# Tuning a minibinder against transcription initiation factor TFB

The target is transcription initiation factor TFB from Natrinema, possibly a single domain of it.

Target sequence: MNVELELPAQPIAATDRILRLATELEVPDHVRRRALELAQRACERGLTIGCRPSGVAAGCLYLAAQRVGLCLSQQRIADIASTSPNTLRSRRDELLEIDT

Starting binder: SFTLANRAFFAYDDPPSNDKAAIRLLKAYIKEVKKRDGKSKKGKKKIKLAKQAIKLIKKDETDKALEVLQELNKLQ

Here is the predicted structure of the unmutated complex.
């Protein structure tokens, strides 16, 4: 029997946006990795349905940075991500449920 | 990793902003740096930036205050 279903392994659009954000913001590798893990987990839990990739990426990077005390302002991240601080905060709040 | 300087940044940046808490945390930060490291070049820079951040917060110069707080936190 051949398994024909290939599940998306990751949220490719948000992944691209996180990599670009992390580069421009010059974040440490461990922050970038955690942001990618959050995006993957959010996708697996259905939290990204109906969300723009830019907002998901901004929320993931902000929360990952906040958790290790890397101080990047919400406005700066939102500007680079082409989203808003309001959207960033909404995505951040949703991600808190899966941030372990 | 949740230093007094970190906590001051997030108290100020994440709505609802708490200017009084941020200033209180920065004043405590200055006292701690003076005690532990006040004579070193790095310690003097930390104190200067923290005092500058307090001044900017009191003047409601939000963008500049956040920039100074970010620079301060890079020294942690």
């Amino acid at each position: 029997m051949n398994v024909e279903l290939e599940l998306p392994a990751q949220p490719i659009a948000a992944t691209d946006r996180i990599l670009r954000l992390a580069t421009e913001l010059e974040v440490p590798d461990h922050v970038r990795r955690r942001a990618l893990e959050l995006a993957q987990r959010a996708c697996e839990r259905g939290l990204t349905i109906g969300c723009r990739p830019s907002g998901v990426a901004a929320g993931c990077l902000y929360l990952a940075a906040q958790r290790v005390g890397l101080c990047l302002s919400q406005q700066r991240i939102a500007d680079i991500a082409s989203t808003s601080p309001n959207t960033l905060r909404s995505r951040r709040d949703e991600l808190l449920e899966i941030d372990t | 990793s949740f230093t007094l300087a970190n906590r001051a940044f997030f108290a100020y940046d994440d709505p609802p902003s708490n200017d009084k808490a941020a200033i209180r945390l920065l004043k405590a930060y200055i006292k701690e740096v003076k005690k532990r490291d006040g004579k070193s070049k790095k310690g003097k820079k930390k104190i200067k930036l923290a005092k500058q951040a307090i001044k900017l917060i009191k003047k409601d110069e939000t963008d500049k205050a956040l920039e100074v707080l970010q620079e301060l936190n890079k020294l942690q």

All structures and binding effects here come from computation, not from measurement.

## 1. F9Y

F9Y comes out far behind the starting design in the prediction. F9, in the binder's first helix, rests against the target's loop residues C71, L72 and S73. Tyrosine adds only a hydroxyl, yet the variant cannot be placed reliably, suggesting little room for a polar tip here.

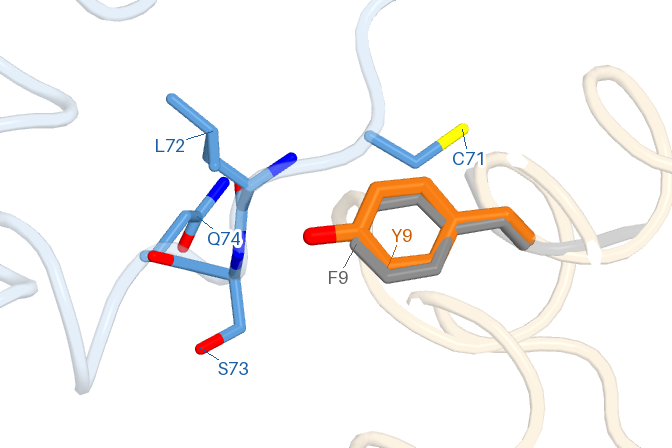
F9Y overlaid on the earlier pose near C71, L72 and S73, with the old side chain gray, the new one orange and target residues blue. These views use one predicted model apiece and draw its polar contacts as dashes; the text counts only contacts that most of the models share.

## 2. D13K

The calculation strongly disfavors D13K. The binder's D13, also in helix 1, lies against target S73 and hydrogen-bonds to the backbone of Q74. Lysine leaves the binding mode uncertain, perhaps because it is longer, oppositely charged and unable to accept that bond.

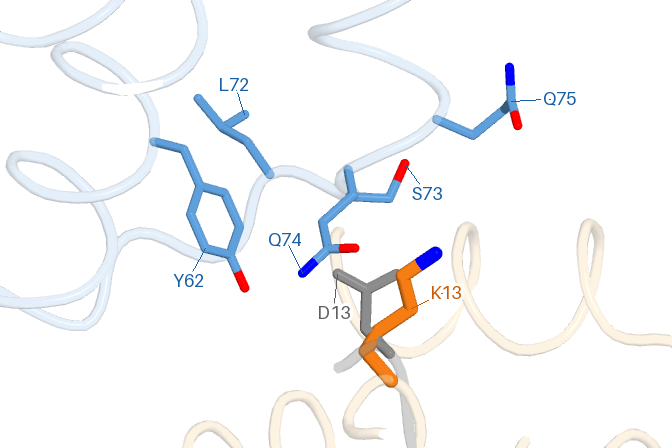
D13K overlaid on the earlier pose near target S73 and Q74.

## 3. S1V/F9L

S1V/F9L falls far behind in the prediction. The binder's S1 has no lasting contact with the target, while F9 covers target C71 through S73. No dependable complex emerges. Losing the ring is the likelier cause, though the mutations are not tested separately.

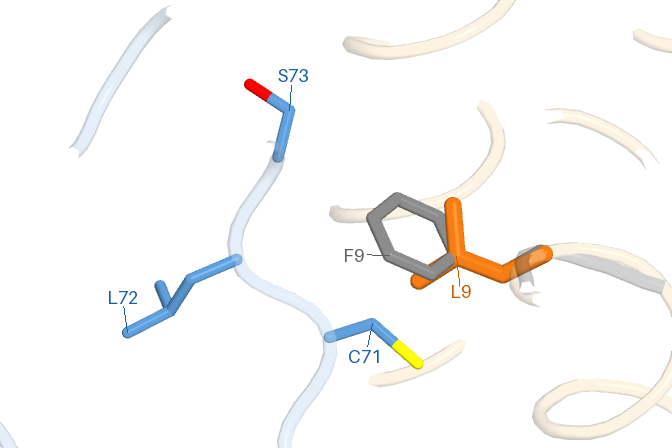
F9L overlaid on the earlier pose beside target C71, L72 and S73.

## 4. F10H

F10H is heavily disfavored by the calculation. In helix 1, the binder's F10 nestles against target Y62, Q66 and C71. Histidine keeps a ring, but a smaller, more polar one, and the model finds no convincing placement. This patch seems to need more nonpolar surface.

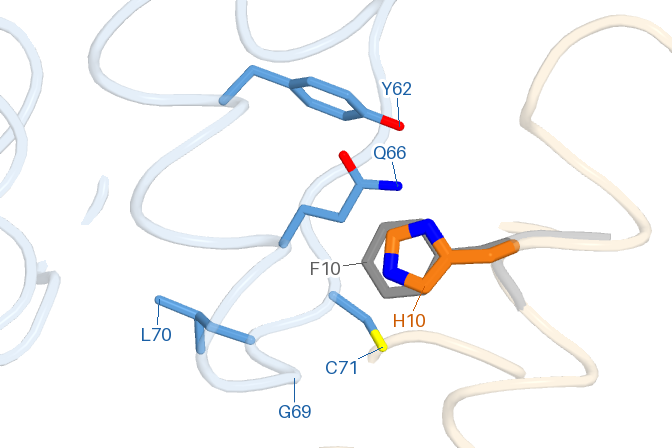
F10H overlaid on the earlier pose near target Y62, Q66 and C71.

## 5. F9K/D13N/D14L

The prediction puts F9K/D13N/D14L far behind. Besides replacing the F9 ring and neutralizing D13, it removes the binder's loop residue D14, which hydrogen-bonds to target Q74 and forms a salt bridge with R92. The pose becomes unreliable, and any of these changes could be responsible.

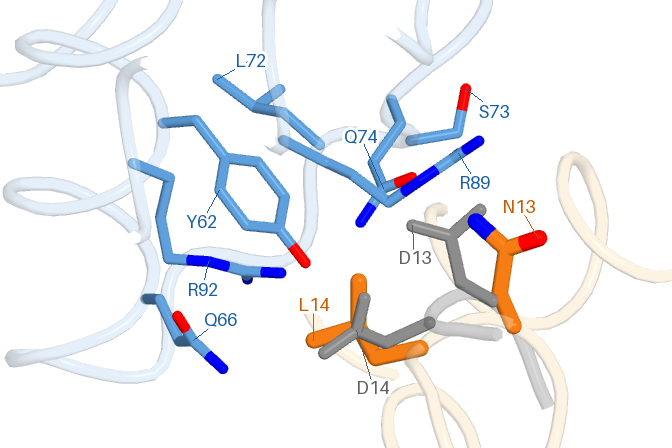
D13N and D14L overlaid on the earlier pose near target S73, Q74 and R92.

## 6. S17P/Q70E

S17P/Q70E comes out ahead in the prediction and becomes the incumbent. Binder position 17, in a loop, makes no regular target contact before or after. In helix 4, Q70 only grazes the target, whereas E70 settles against L72, hydrogen-bonds to the side chain and backbone of S73, and forms a salt bridge with R76. The binder's D13 also gains a hydrogen bond to target Y62.

A carboxylate suits this cluster of donors and positive charge, so Q70E probably drives the gain, although the proline may contribute.

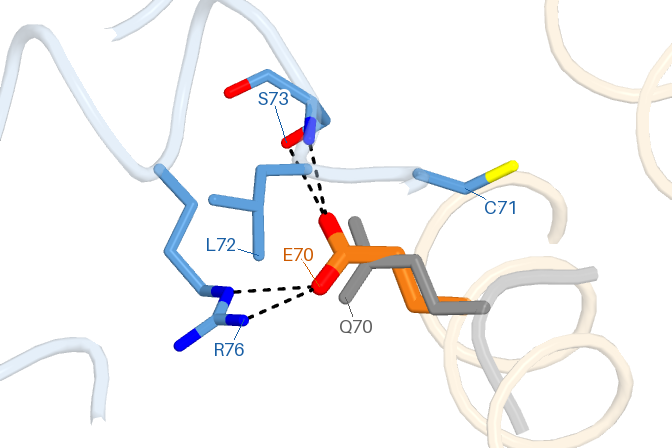
Q70E beside target L72, S73 and R76.

## 7. N6Y/F10S

N6Y/F10S is strongly disfavored against the new incumbent, with no trustworthy computed pose. The binder's N6, in helix 1, hydrogen-bonds to the backbone of target G69 and touches C71, while F10 now contacts Q66, G69 and C71. Replacing a small amide with a bulky ring and a ring with a tiny alcohol could spoil either site.

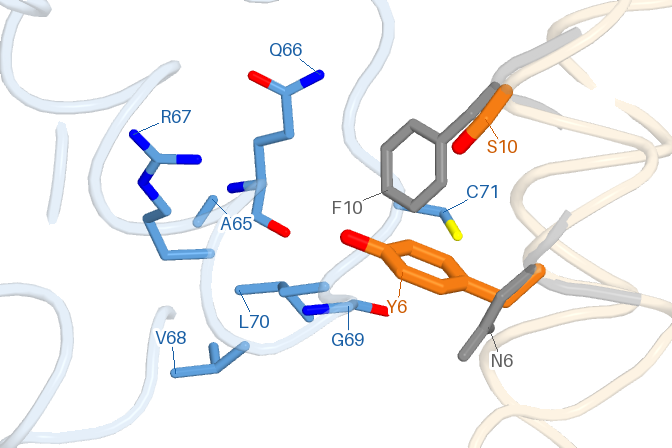
N6Y and F10S overlaid on the earlier pose near target Q66, G69 and C71.

## 8. N6Q

The calculation favors N6Q, and it is carried forward. Glutamine keeps the hydrogen bond to the target's G69 backbone and the contact with C71, and now also lies against G69. The binder's E70 picks up contact with C71 too. The extra methylene apparently improves the fit while preserving the amide donor.

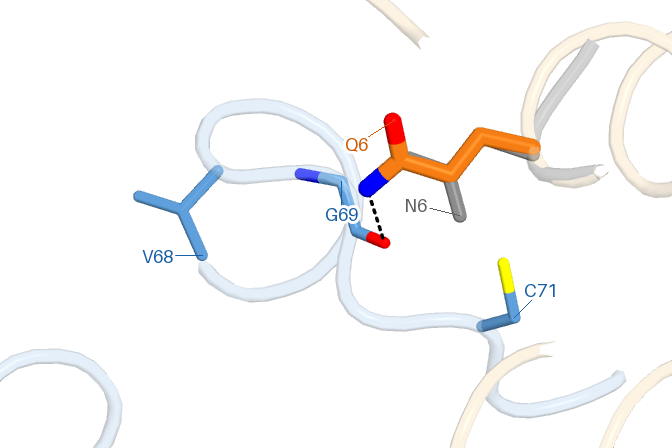
N6Q next to target V68, G69 and C71.

## 9. P15G/D19P/D63N

P15G/D19P/D63N moves ahead in the prediction and takes over as incumbent. In the binder's loop, P15 leans on target R89, while G15 merely brushes Q74 and R89. Position 19, in helix 2, still has no consistent target contact, and position 63, in helix 4, still only skims target Q75.

The binder's D14 gains a hydrogen bond to target Q66. A more flexible neighbor might allow that, but the contacts do not reveal which mutation matters.

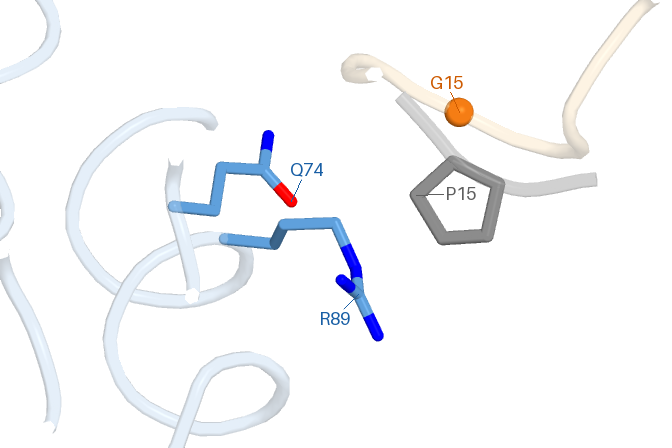
P15G near target Q74 and R89.

## 10. F10L/D14N/N73Y

F10L/D14N/N73Y lands far behind the incumbent in the prediction. Binder L10 retains target Q66 but loses G69 and C71. N14 hydrogen-bonds to target Q66 and R92, giving up the salt bridge, the Q74 bond and contact with Y62. In helix 4, Y73 reaches target L70 as well as C71.

Elsewhere, the binder's D13 adds backbone hydrogen bonds to target Y62 and Q74, but Q6 no longer sits snugly against G69 and C71, and E70 loses C71. The new contacts apparently cannot offset the losses.

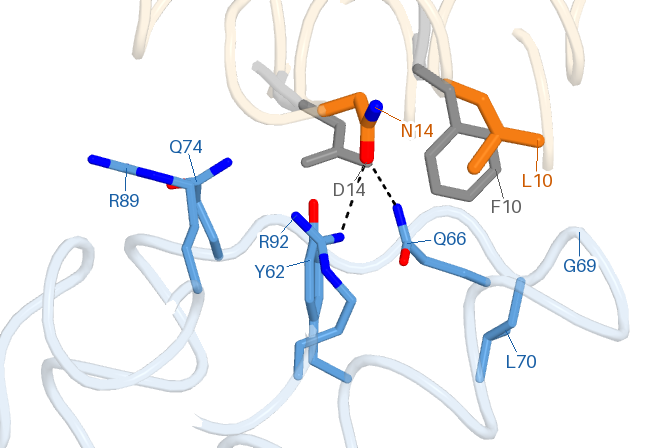
D14N and F10L among target Y62, Q66, G69, Q74 and R92.

## 11. F10L

On its own, F10L is heavily disfavored by the calculation. Where phenylalanine spans target Q66, G69 and C71, leucine only grazes Y62 and Q66. The binder's F2 also loses target V68, and Q6 loses its close fit against G69. Hydrophobicity alone seems insufficient: the broad ring may help seat its neighbors. This mutation could account for much of the previous variant's drop.

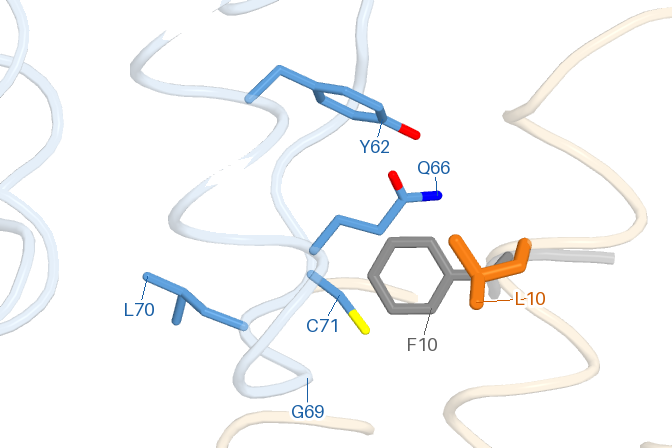
F10L near target Y62, Q66, G69 and C71.

## 12. F10L/N73F

F10L/N73F also comes out far behind in the prediction, this time without a credible pose. The binder's F10 and N73 both touch target C71, but a ring at 73 does not make up for removing the one at 10. What N73F would do alone remains unknown.

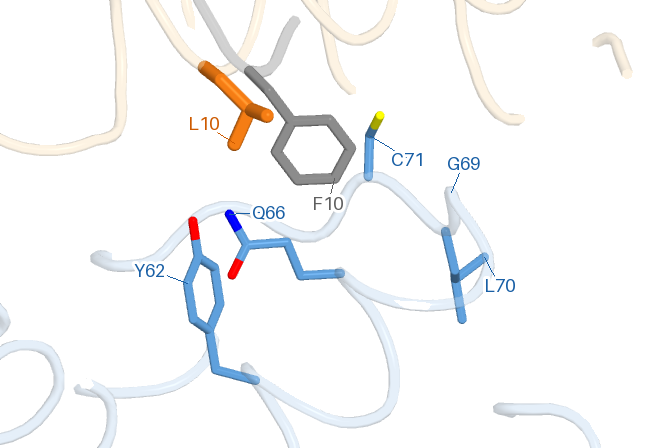
F10L overlaid near target Q66, G69 and C71.

## 13. Q6L

The calculation strongly disfavors Q6L. Leucine still touches target G69 but cannot hydrogen-bond to its backbone, and it loses C71. The binder's F2 slips off target V68, and F10 off G69 and C71, suggesting that the amide helps align this whole stretch.

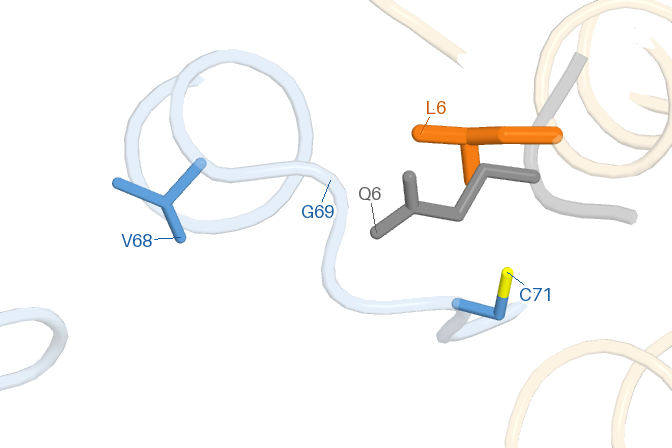
Q6L beside target V68, G69 and C71.

## 14. F2Y

F2Y comes out about level in the prediction, so the incumbent stays. Near the binder's N-terminus, F2 rests on target V68 and G69. Tyrosine keeps G69 and trades V68 for a hydrogen bond to the Q66 backbone, apparently an even exchange.

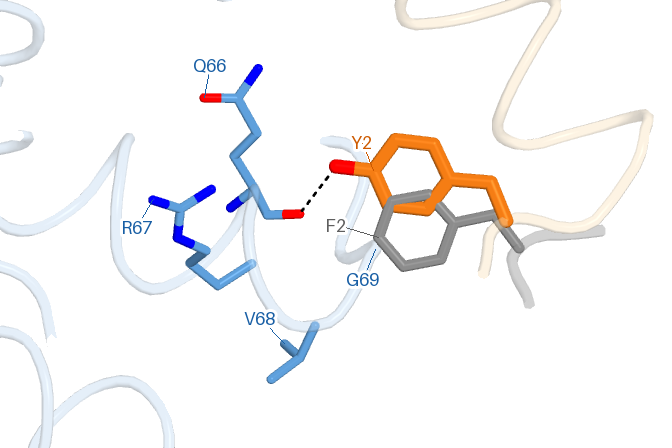
F2Y alongside target Q66, V68 and G69.

## 15. F2M/D14S/G15V

The prediction leaves F2M/D14S/G15V far behind. Binder M2 has no persistent target contact. S14 hardly reaches target Q74, giving up aspartate's hydrogen bonds, its Y62 contact and the R92 salt bridge. V15 leans on target R89 and binder D13 adds a backbone bond to Q74, seemingly too little compensation. The blame cannot be assigned to one mutation.

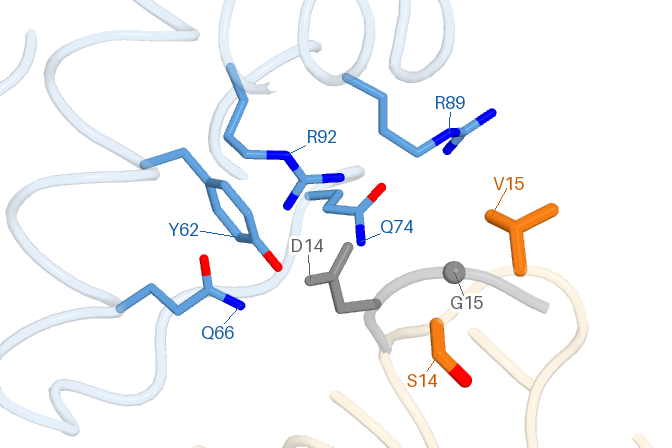
D14S and G15V near target Q66, Q74, R89 and R92.

## 16. F9A

F9A is sharply disfavored by the calculation, and its placement is uncertain. A methyl group presumably cannot cover target C71, L72 and S73 as the ring does. Together with F9Y, this suggests that binder position 9 needs both bulk and a nonpolar tip.

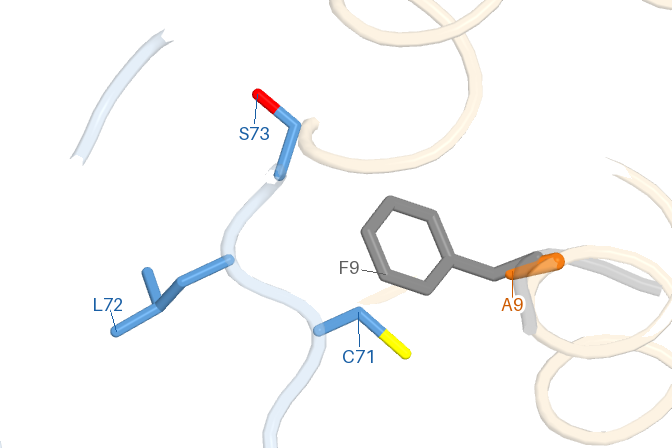
F9A overlaid on the earlier pose beside target C71, L72 and S73.

## 17. Q6E

Q6E comes out behind in the prediction, though less severely than Q6L. Glutamate has nearly the same shape as glutamine and keeps contact with target G69 and C71, but the backbone hydrogen bond disappears. A carboxylate cannot donate to a carbonyl, which probably explains the loss.

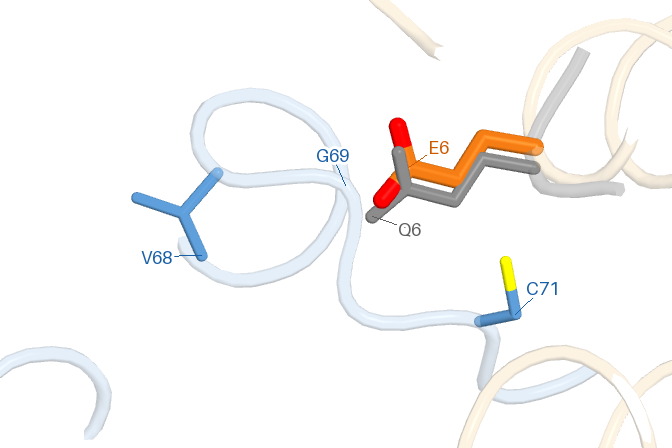
Q6E beside target V68, G69 and C71.

## What the target wants

The best design is variant 9, carrying N6Q/P15G/S17P/D19P/D63N/Q70E. It comes out far ahead of the start in the prediction, with a confidently modelled interface.

Final binder: SFTLAQRAFFAYDDGPPNPKAAIRLLKAYIKEVKKRDGKSKKGKKKIKLAKQAIKLIKKDETNKALEVLEELNKLQ

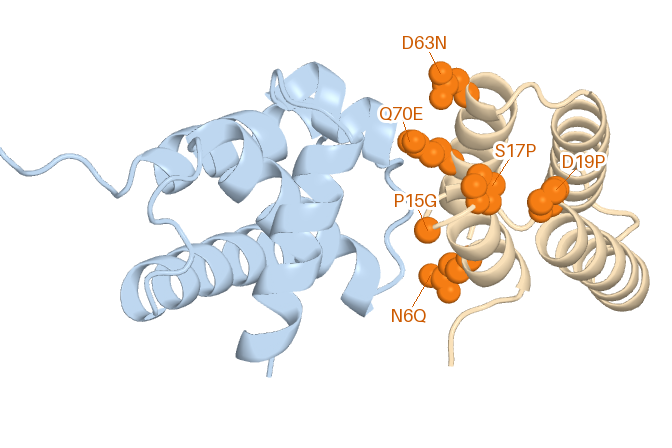
The final complex, with the target pale blue, the binder pale orange and side chains that differ from the start as orange spheres.

The predictions favor a binder that grips the target's loop from G69 to S73. Phenylalanines at binder positions 9 and 10 supply the central nonpolar surface, and every variant replacing either falls far behind. Position 6 does best with glutamine, which donates a hydrogen bond to the target's G69 backbone. Position 2 accepts phenylalanine or tyrosine, while binder L66 and N73 flank the loop at target S73 and C71.

Around this center, the predictions favor acids: binder D13 against target Y62 and Q74, D14 against Q66, Q74 and R92, and E70 against S73 and R76. The case for D14 and E70 rests on their contacts and on combined mutations. The changes to avoid are smaller or more polar residues at binder positions 9 and 10, lysine at 13, and leucine or glutamate at 6.